# Fitting a helical minibinder to a DUF1474 protein

The target was a DUF1474 family protein from Macrococcus bohemicus, or possibly one domain of it. Its binding site lay along helices that mixed nonpolar side chains with amides and charged groups.

Target sequence: MNIKFEVDSIQAEFDFILGKLNRLKDGSKDFEDEYFSENYIPTSKDIEKFKYEYSHAKRMIESHNELLEKYLGEIKELNTKLSIINKTLWDKEKTDAPNSPKLTDASVQEE

Starting minibinder, 84 residues: SFSDDEILTLEEIEELIAEAAEMIENGADKDKTIAFLIRILNKTNKFLIDVLENPDDENADEKLDEAIALIRSIFKLLHKAFNQ

Backbone model:
Amino acid sequence: MNIKFEVDSIQAEFDFILGKLNRLKDGSKDFEDEYFSENYIPTSKDIEKFKYEYSHAKRMIESHNELLEKYLGEIKELNTKLSIINKTLWDKEKTDAPNSPKLTDASVQEE
Amino acid sequence: SFSDDEILTLEEIEELIAEAAEMIENGADKDKTIAFLIRILNKTNKFLIDVLENPDDENADEKLDEAIALIRSIFKLLHKAFNQ
Repeated sequence: MNIKFEVDSIQAEFDFILGKLNRLKDGSKDFEDEYFSENYIPTSKDIEKFKYEYSHAKRMIESHNELLEKYLGEIKELNTKLSIINKTLWDKEKTDAPNSPKLTDASVQEE
Repeated sequence: SFSDDEILTLEEIEELIAEAAEMIENGADKDKTIAFLIRILNKTNKFLIDVLENPDDENADEKLDEAIALIRSIFKLLHKAFNQ
């Protein structure tokens, strides 16, 4: 296993996903500013405008949630890759160390 | 390993990162340092996953920003360890 290559690959995927998460966060703030801004006294005109925009706002929230779930899934897959690398490194450490003649099968520890 | 399911706190992750940085500064074994950093990265990513699964948490935004910063710090140390 080329650990440096794997780390570089995972870092590139993290940077890409983290950039998308930041843009999703920015989009959520823009949505809040657009629909729930500091309009302290909504007029009947404001309320009527929102009625016309409601289905668009709803679709924006749905799209946000879909993207969040997608990015969460991608991060979980990266975590699986990290767990495999971590296990591989840990198993290699056990192989190098368990060849020590000091360990016997008298305890519950096995190599 | 122990406590693979355990979610570390930010403070615990920061302490582990500081330990790894000290290993590099002191010239610890390269392969052991890299293995330790990858273990910390794996734990930090689990913290990030937990943050993303709990968006209603009052501190979710702060925790997200911190998790991202910690992940980037760990990659910095990994590259430093590779170049030892």

The binder faced this site with its second and third helices. All structures and binding effects described here, however plausible, were computed rather than measured. Each mutant was made from the best design so far, called the template, and compared with it. Edits always refer to binder residues.

## The nonpolar face and its margins

The first mutant, I38L with F75I, was predicted to bind far worse. In the template, I38 on helix 2 lay against target I85 and N86, while F75 on helix 3 reached target V7, I10, Q11 and F14. The mutant could not be placed reliably on the target. Both replacements were nonpolar, which suggested that shape mattered, but neither could be blamed alone, and both were dropped.

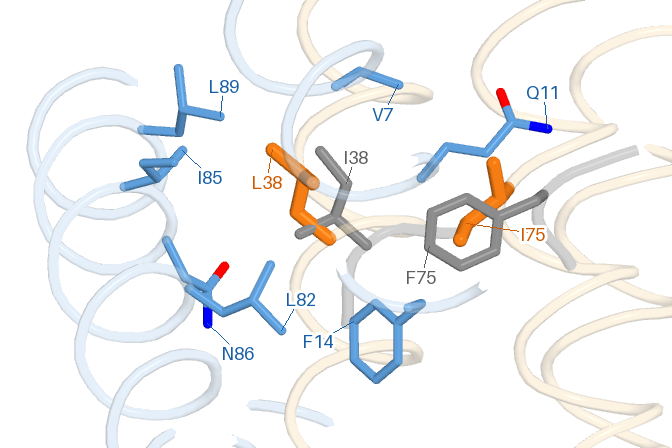
I38L and F75I, with old side chains in gray, new ones in orange and target residues, including F14, I85 and N86, in blue. Each close-up shows one of several predicted models, with close polar atoms joined by dashes; only those that persist from model to model count as bonds in the text.

F82L, near the end of helix 3, was predicted to be tolerated. The phenylalanine had touched target I3, K4 and V7, and leucine retained K4 and V7. The ring therefore seemed dispensable, but with nothing gained the template kept it.

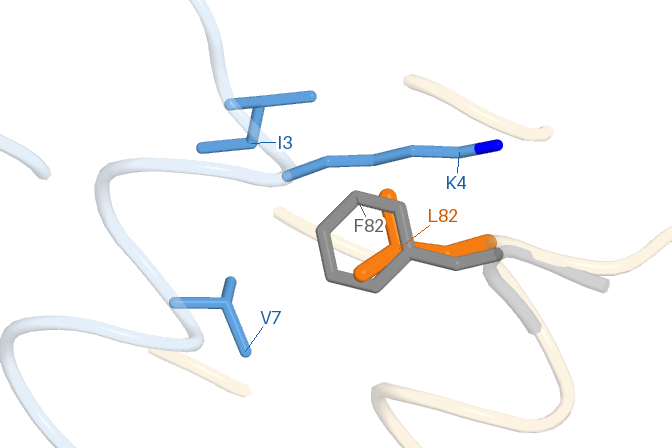
F82L beside target I3, K4 and V7.

With D65A on helix 3, predicted binding was essentially unchanged. Alanine gave up the aspartate's salt bridge to target K25, and binder D61 also lost touch with that lysine. Water competes well for charged groups, which may explain why the pair counted for little. The template stayed as it was.

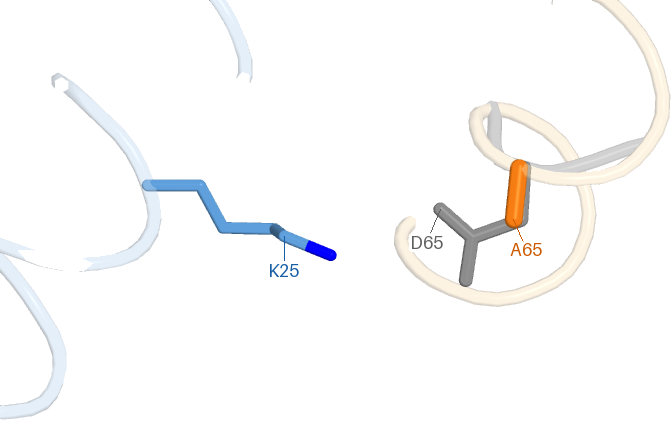
D65A beside target K25.

The mutant combining L52I and F75V was predicted to bind far more weakly. L52 on helix 2 had rested on target L21 and L72, and F75 on the target patch from V7 to F14. No trustworthy complex emerged to show new contacts. Both replacements branch close to the backbone and may have fitted poorly. Suspicion fell on F75, replaced in the first mutant too, though it was not isolated. Neither edit was kept.

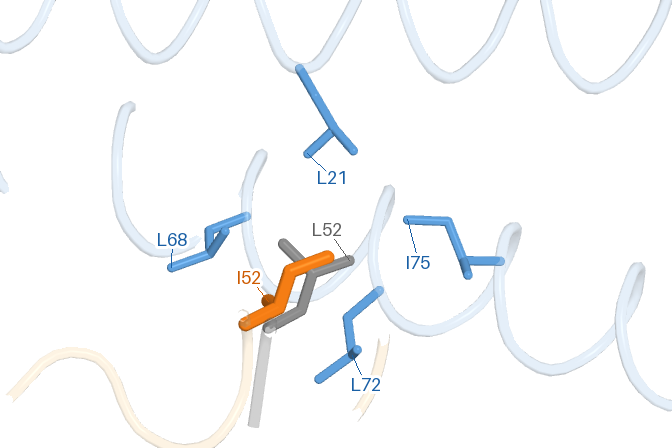
L52I among target L21, L68, L72 and I75.

L41F on helix 2 was predicted to be severely damaging. Leucine had touched target L82, and the larger ring also reached target I10 and F14. However, the binder shifted, its F75 lost target V7 and I10, and its N42 lost target L82. The ring apparently crowded an already filled space, gaining contacts at its neighbors' expense. It was rejected.

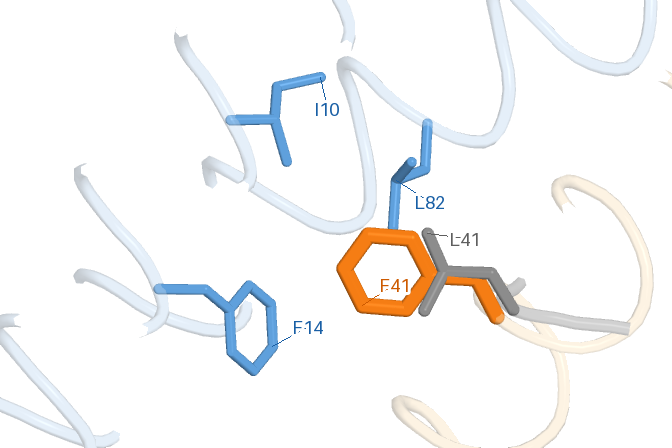
L41F with target I10, F14 and L82.

## Helix 2 and the target's polar residues

A35R was predicted to improve binding. Alanine had touched only target L89, whereas arginine kept that contact and extended to form a salt bridge with target E93. Its hydrocarbon stem and positive tip plausibly suited a leucine lying beside an acid. The gain came despite loss of the bridge from binder R72 to target D15, and this mutant became the template.

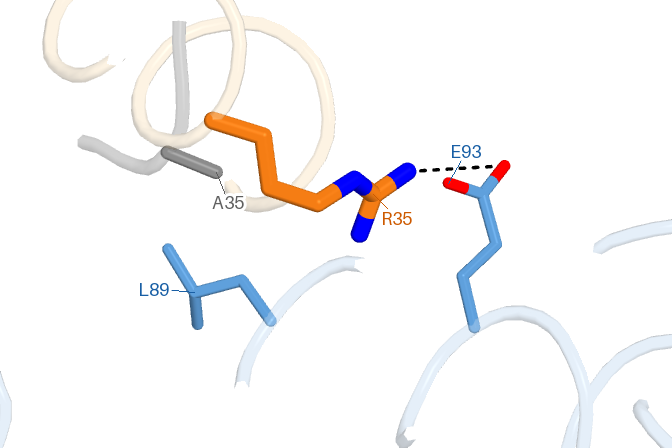
A35R beside target L89 and E93.

Together, L41I and N45E were predicted to impair binding. Isoleucine still met target L82. Binder N45 had touched target F14 and hydrogen-bonded to target N79 and the backbone of I75, while glutamate engaged only N79, bonding to its backbone. A carboxylate cannot donate hydrogen bonds as an amide does, a possible cause of the decline. The pair was discarded.

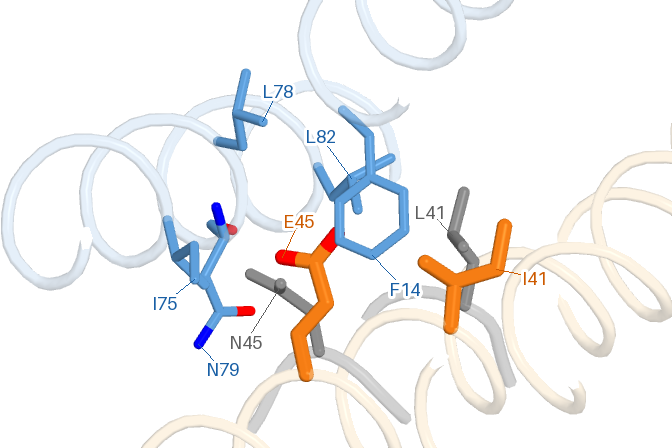
N45E and L41I near target F14, I75, N79 and L82.

The mutant carrying I34L and N42Q was predicted to bind more tightly. Binder residue 34 remained marginal, grazing target L89 instead of I3. Glutamine 42 preserved the asparagine's contact with target L82 and hydrogen bond to S83, but now lay against target N79 and bonded to its backbone. Elsewhere, binder D31 gained a salt bridge to target K92, and binder I38 reached target L82. The longer amide may have seated the helix better, although the edits were not separated. Both entered the template.

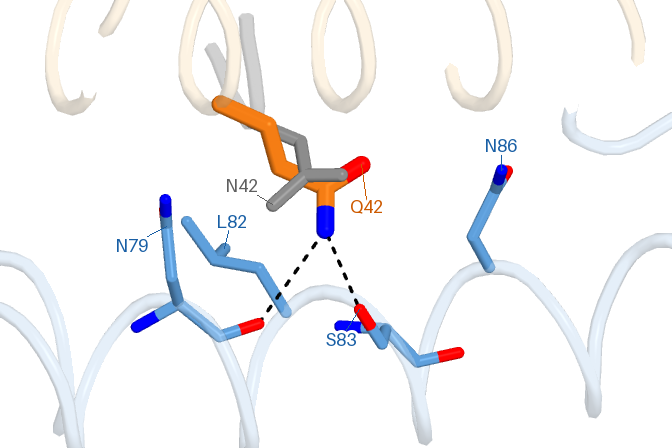
N42Q among target N79, L82, S83 and N86.

Pairing L41I with I71V on helix 3 left predicted binding about the same. The two positions kept their respective target partners, L82 and F14, so modest aliphatic changes seemed acceptable. This also pointed to N45E as the likelier problem in the earlier pairing with L41I. The template was retained.

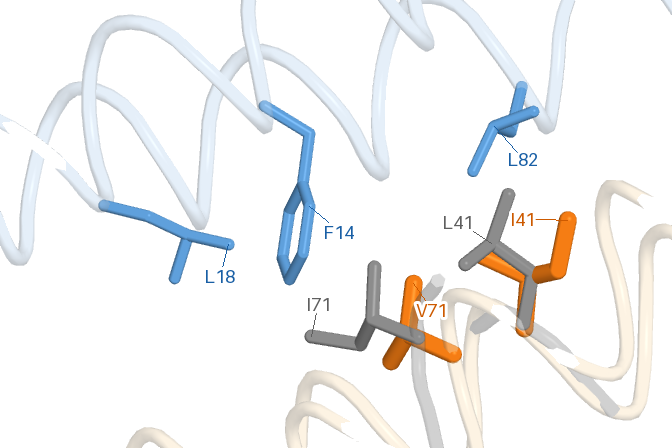
L41I and I71V with target F14, L18 and L82.

I38E was predicted to bind worse. Glutamate retained the isoleucine's contacts with target L82, I85 and N86 and added L89, while binder Q42 lost its hold on target N79. Placing a charge among mostly nonpolar neighbors probably cost more in lost hydration than the contacts repaid. I38 stayed.

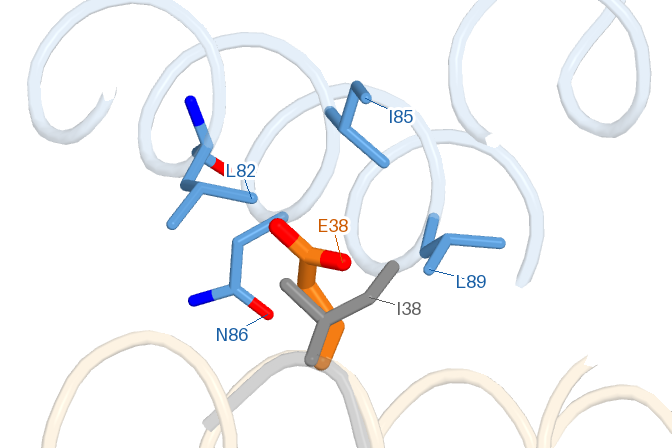
I38E against target L82, I85, N86 and L89.

K46Q was predicted to be tolerated. Lysine and glutamine alike only brushed target N79, consistent with a peripheral position whose charge mattered little. The edit was not carried forward.

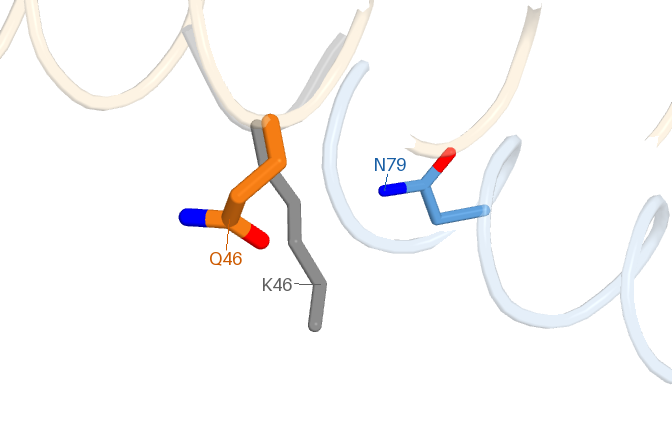
K46Q beside target N79.

## The helix ends and the central contacts

For the mutant with D31N and F82W, predicted binding was about unchanged. At the start of helix 2, asparagine exchanged the salt bridge to target K92 for contact with target L89 and a hydrogen bond to its backbone. Tryptophan kept target I3 and K4 but lost V7. The edits may each have been neutral or may have offset one another, and neither was adopted.

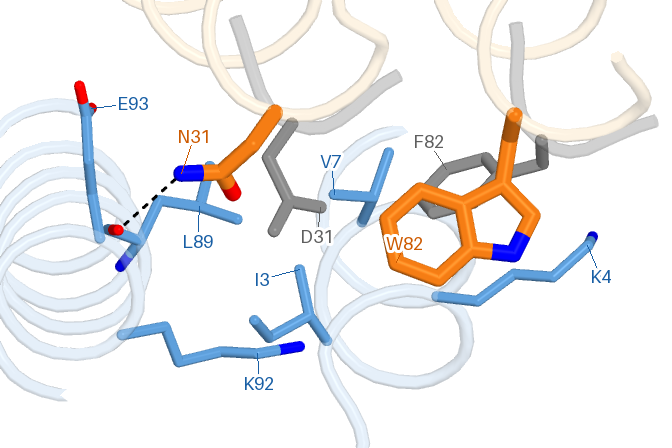
F82W and D31N with target I3, K4, V7, L89, K92 and E93.

Predicted binding was reduced by R39A with Q42N. Binder residue 39 made only glancing contact before and after. The restored asparagine still hydrogen-bonded to target N79 and S83, but no longer nestled against N79 and L82, and binder I38 also lost target L82. This supported the idea that glutamine offered a closer fit, although an effect of R39A could not be excluded. The template stood.

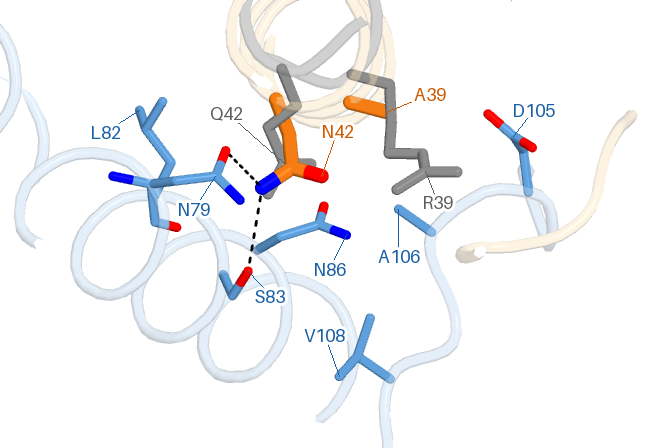
Q42N and R39A with target residues including N79, L82, S83 and N86.

L48V with F75Q was predicted to bind more weakly. On helix 2, the shorter valine nearly lost the leucine's contact with target I75. Glutamine 75 kept target Q11 and hydrogen-bonded to D15, but gave up V7, I10 and F14, and binder H79 lost its bond to target Q11. The new hydrogen bond apparently could not compensate for the lost nonpolar contact at one or both positions. The mutant was set aside.

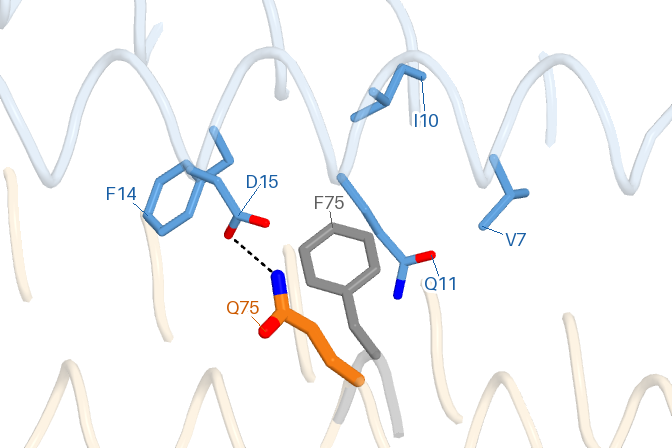
F75Q among target V7, I10, Q11, F14 and D15.

The combination of R39Y and H79S was predicted to be tolerated. Neither new side chain held a lasting contact with the target. Binder R39 had been marginal already, and the hydrogen bond from H79 on helix 3 to target Q11 seemed expendable. Binder Q42 also lost target N79, and the contacts did not explain why this carried no evident cost. The template did not change.

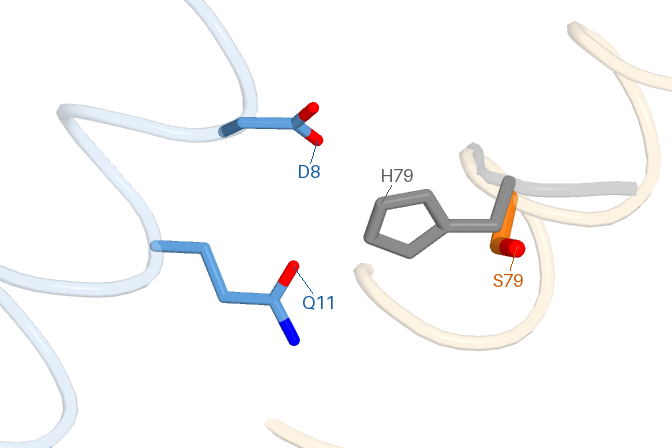
H79S near target D8 and Q11.

D31Y with K46L was predicted to bind better. Tyrosine gave up the salt bridge to target K92 but spread across target L89, K92, E93 and D96, while residue 46 still only skimmed target N79. Binder K32 gained a salt bridge to target E93, and binder R35 a backbone hydrogen bond with target N86, though binder E53 lost its bridge to target K76. A broad, neutral ring plausibly suited this partly acidic patch better than aspartate, but K46L may have contributed. Both edits were kept.

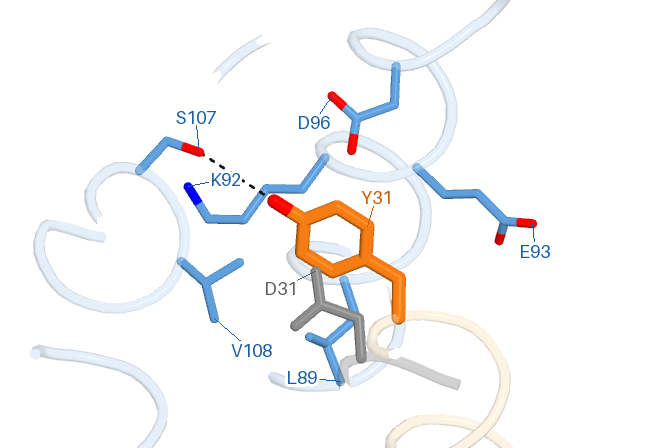
D31Y with target residues including L89, K92, E93 and D96.

## The interface as a whole

That mutant was the best design overall. It carried D31Y, I34L, A35R, N42Q and K46L, and was predicted to bind far better than the start, with a confidently modelled interface.

Final sequence: SFSDDEILTLEEIEELIAEAAEMIENGADKYKTLRFLIRILQKTNLFLIDVLENPDDENADEKLDEAIALIRSIFKLLHKAFNQ

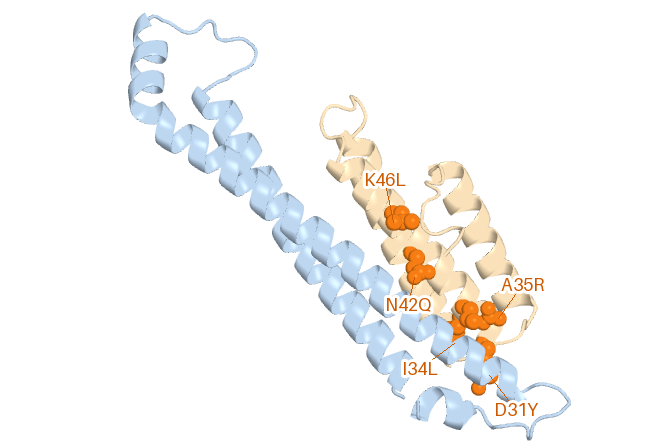
The final complex, with the target in pale blue, the binder in pale orange and side chains that differ from the start as orange spheres.

The predictions favored preserving the nonpolar center: binder I38 and L41 against target L82, binder L48 and L52 against target I75 and L72, and the ring of binder F75 beside target V7, I10 and Q11. The evidence for positions 48, 52 and 75 came only from paired edits.

Along helix 2, they favored neutral amides, Q42 and N45, facing target N79, arginine at 35 reaching target E93, and probably tyrosine at 31 over target L89 to D96. Of the adopted edits, only A35R was tested alone. Binder positions 46, 65, 79 and 82 appeared more forgiving.

The predictions argued against a bulky ring at binder position 41 and an acid at 38, and, less directly, against an acid at 45 or a smaller side chain in place of F75.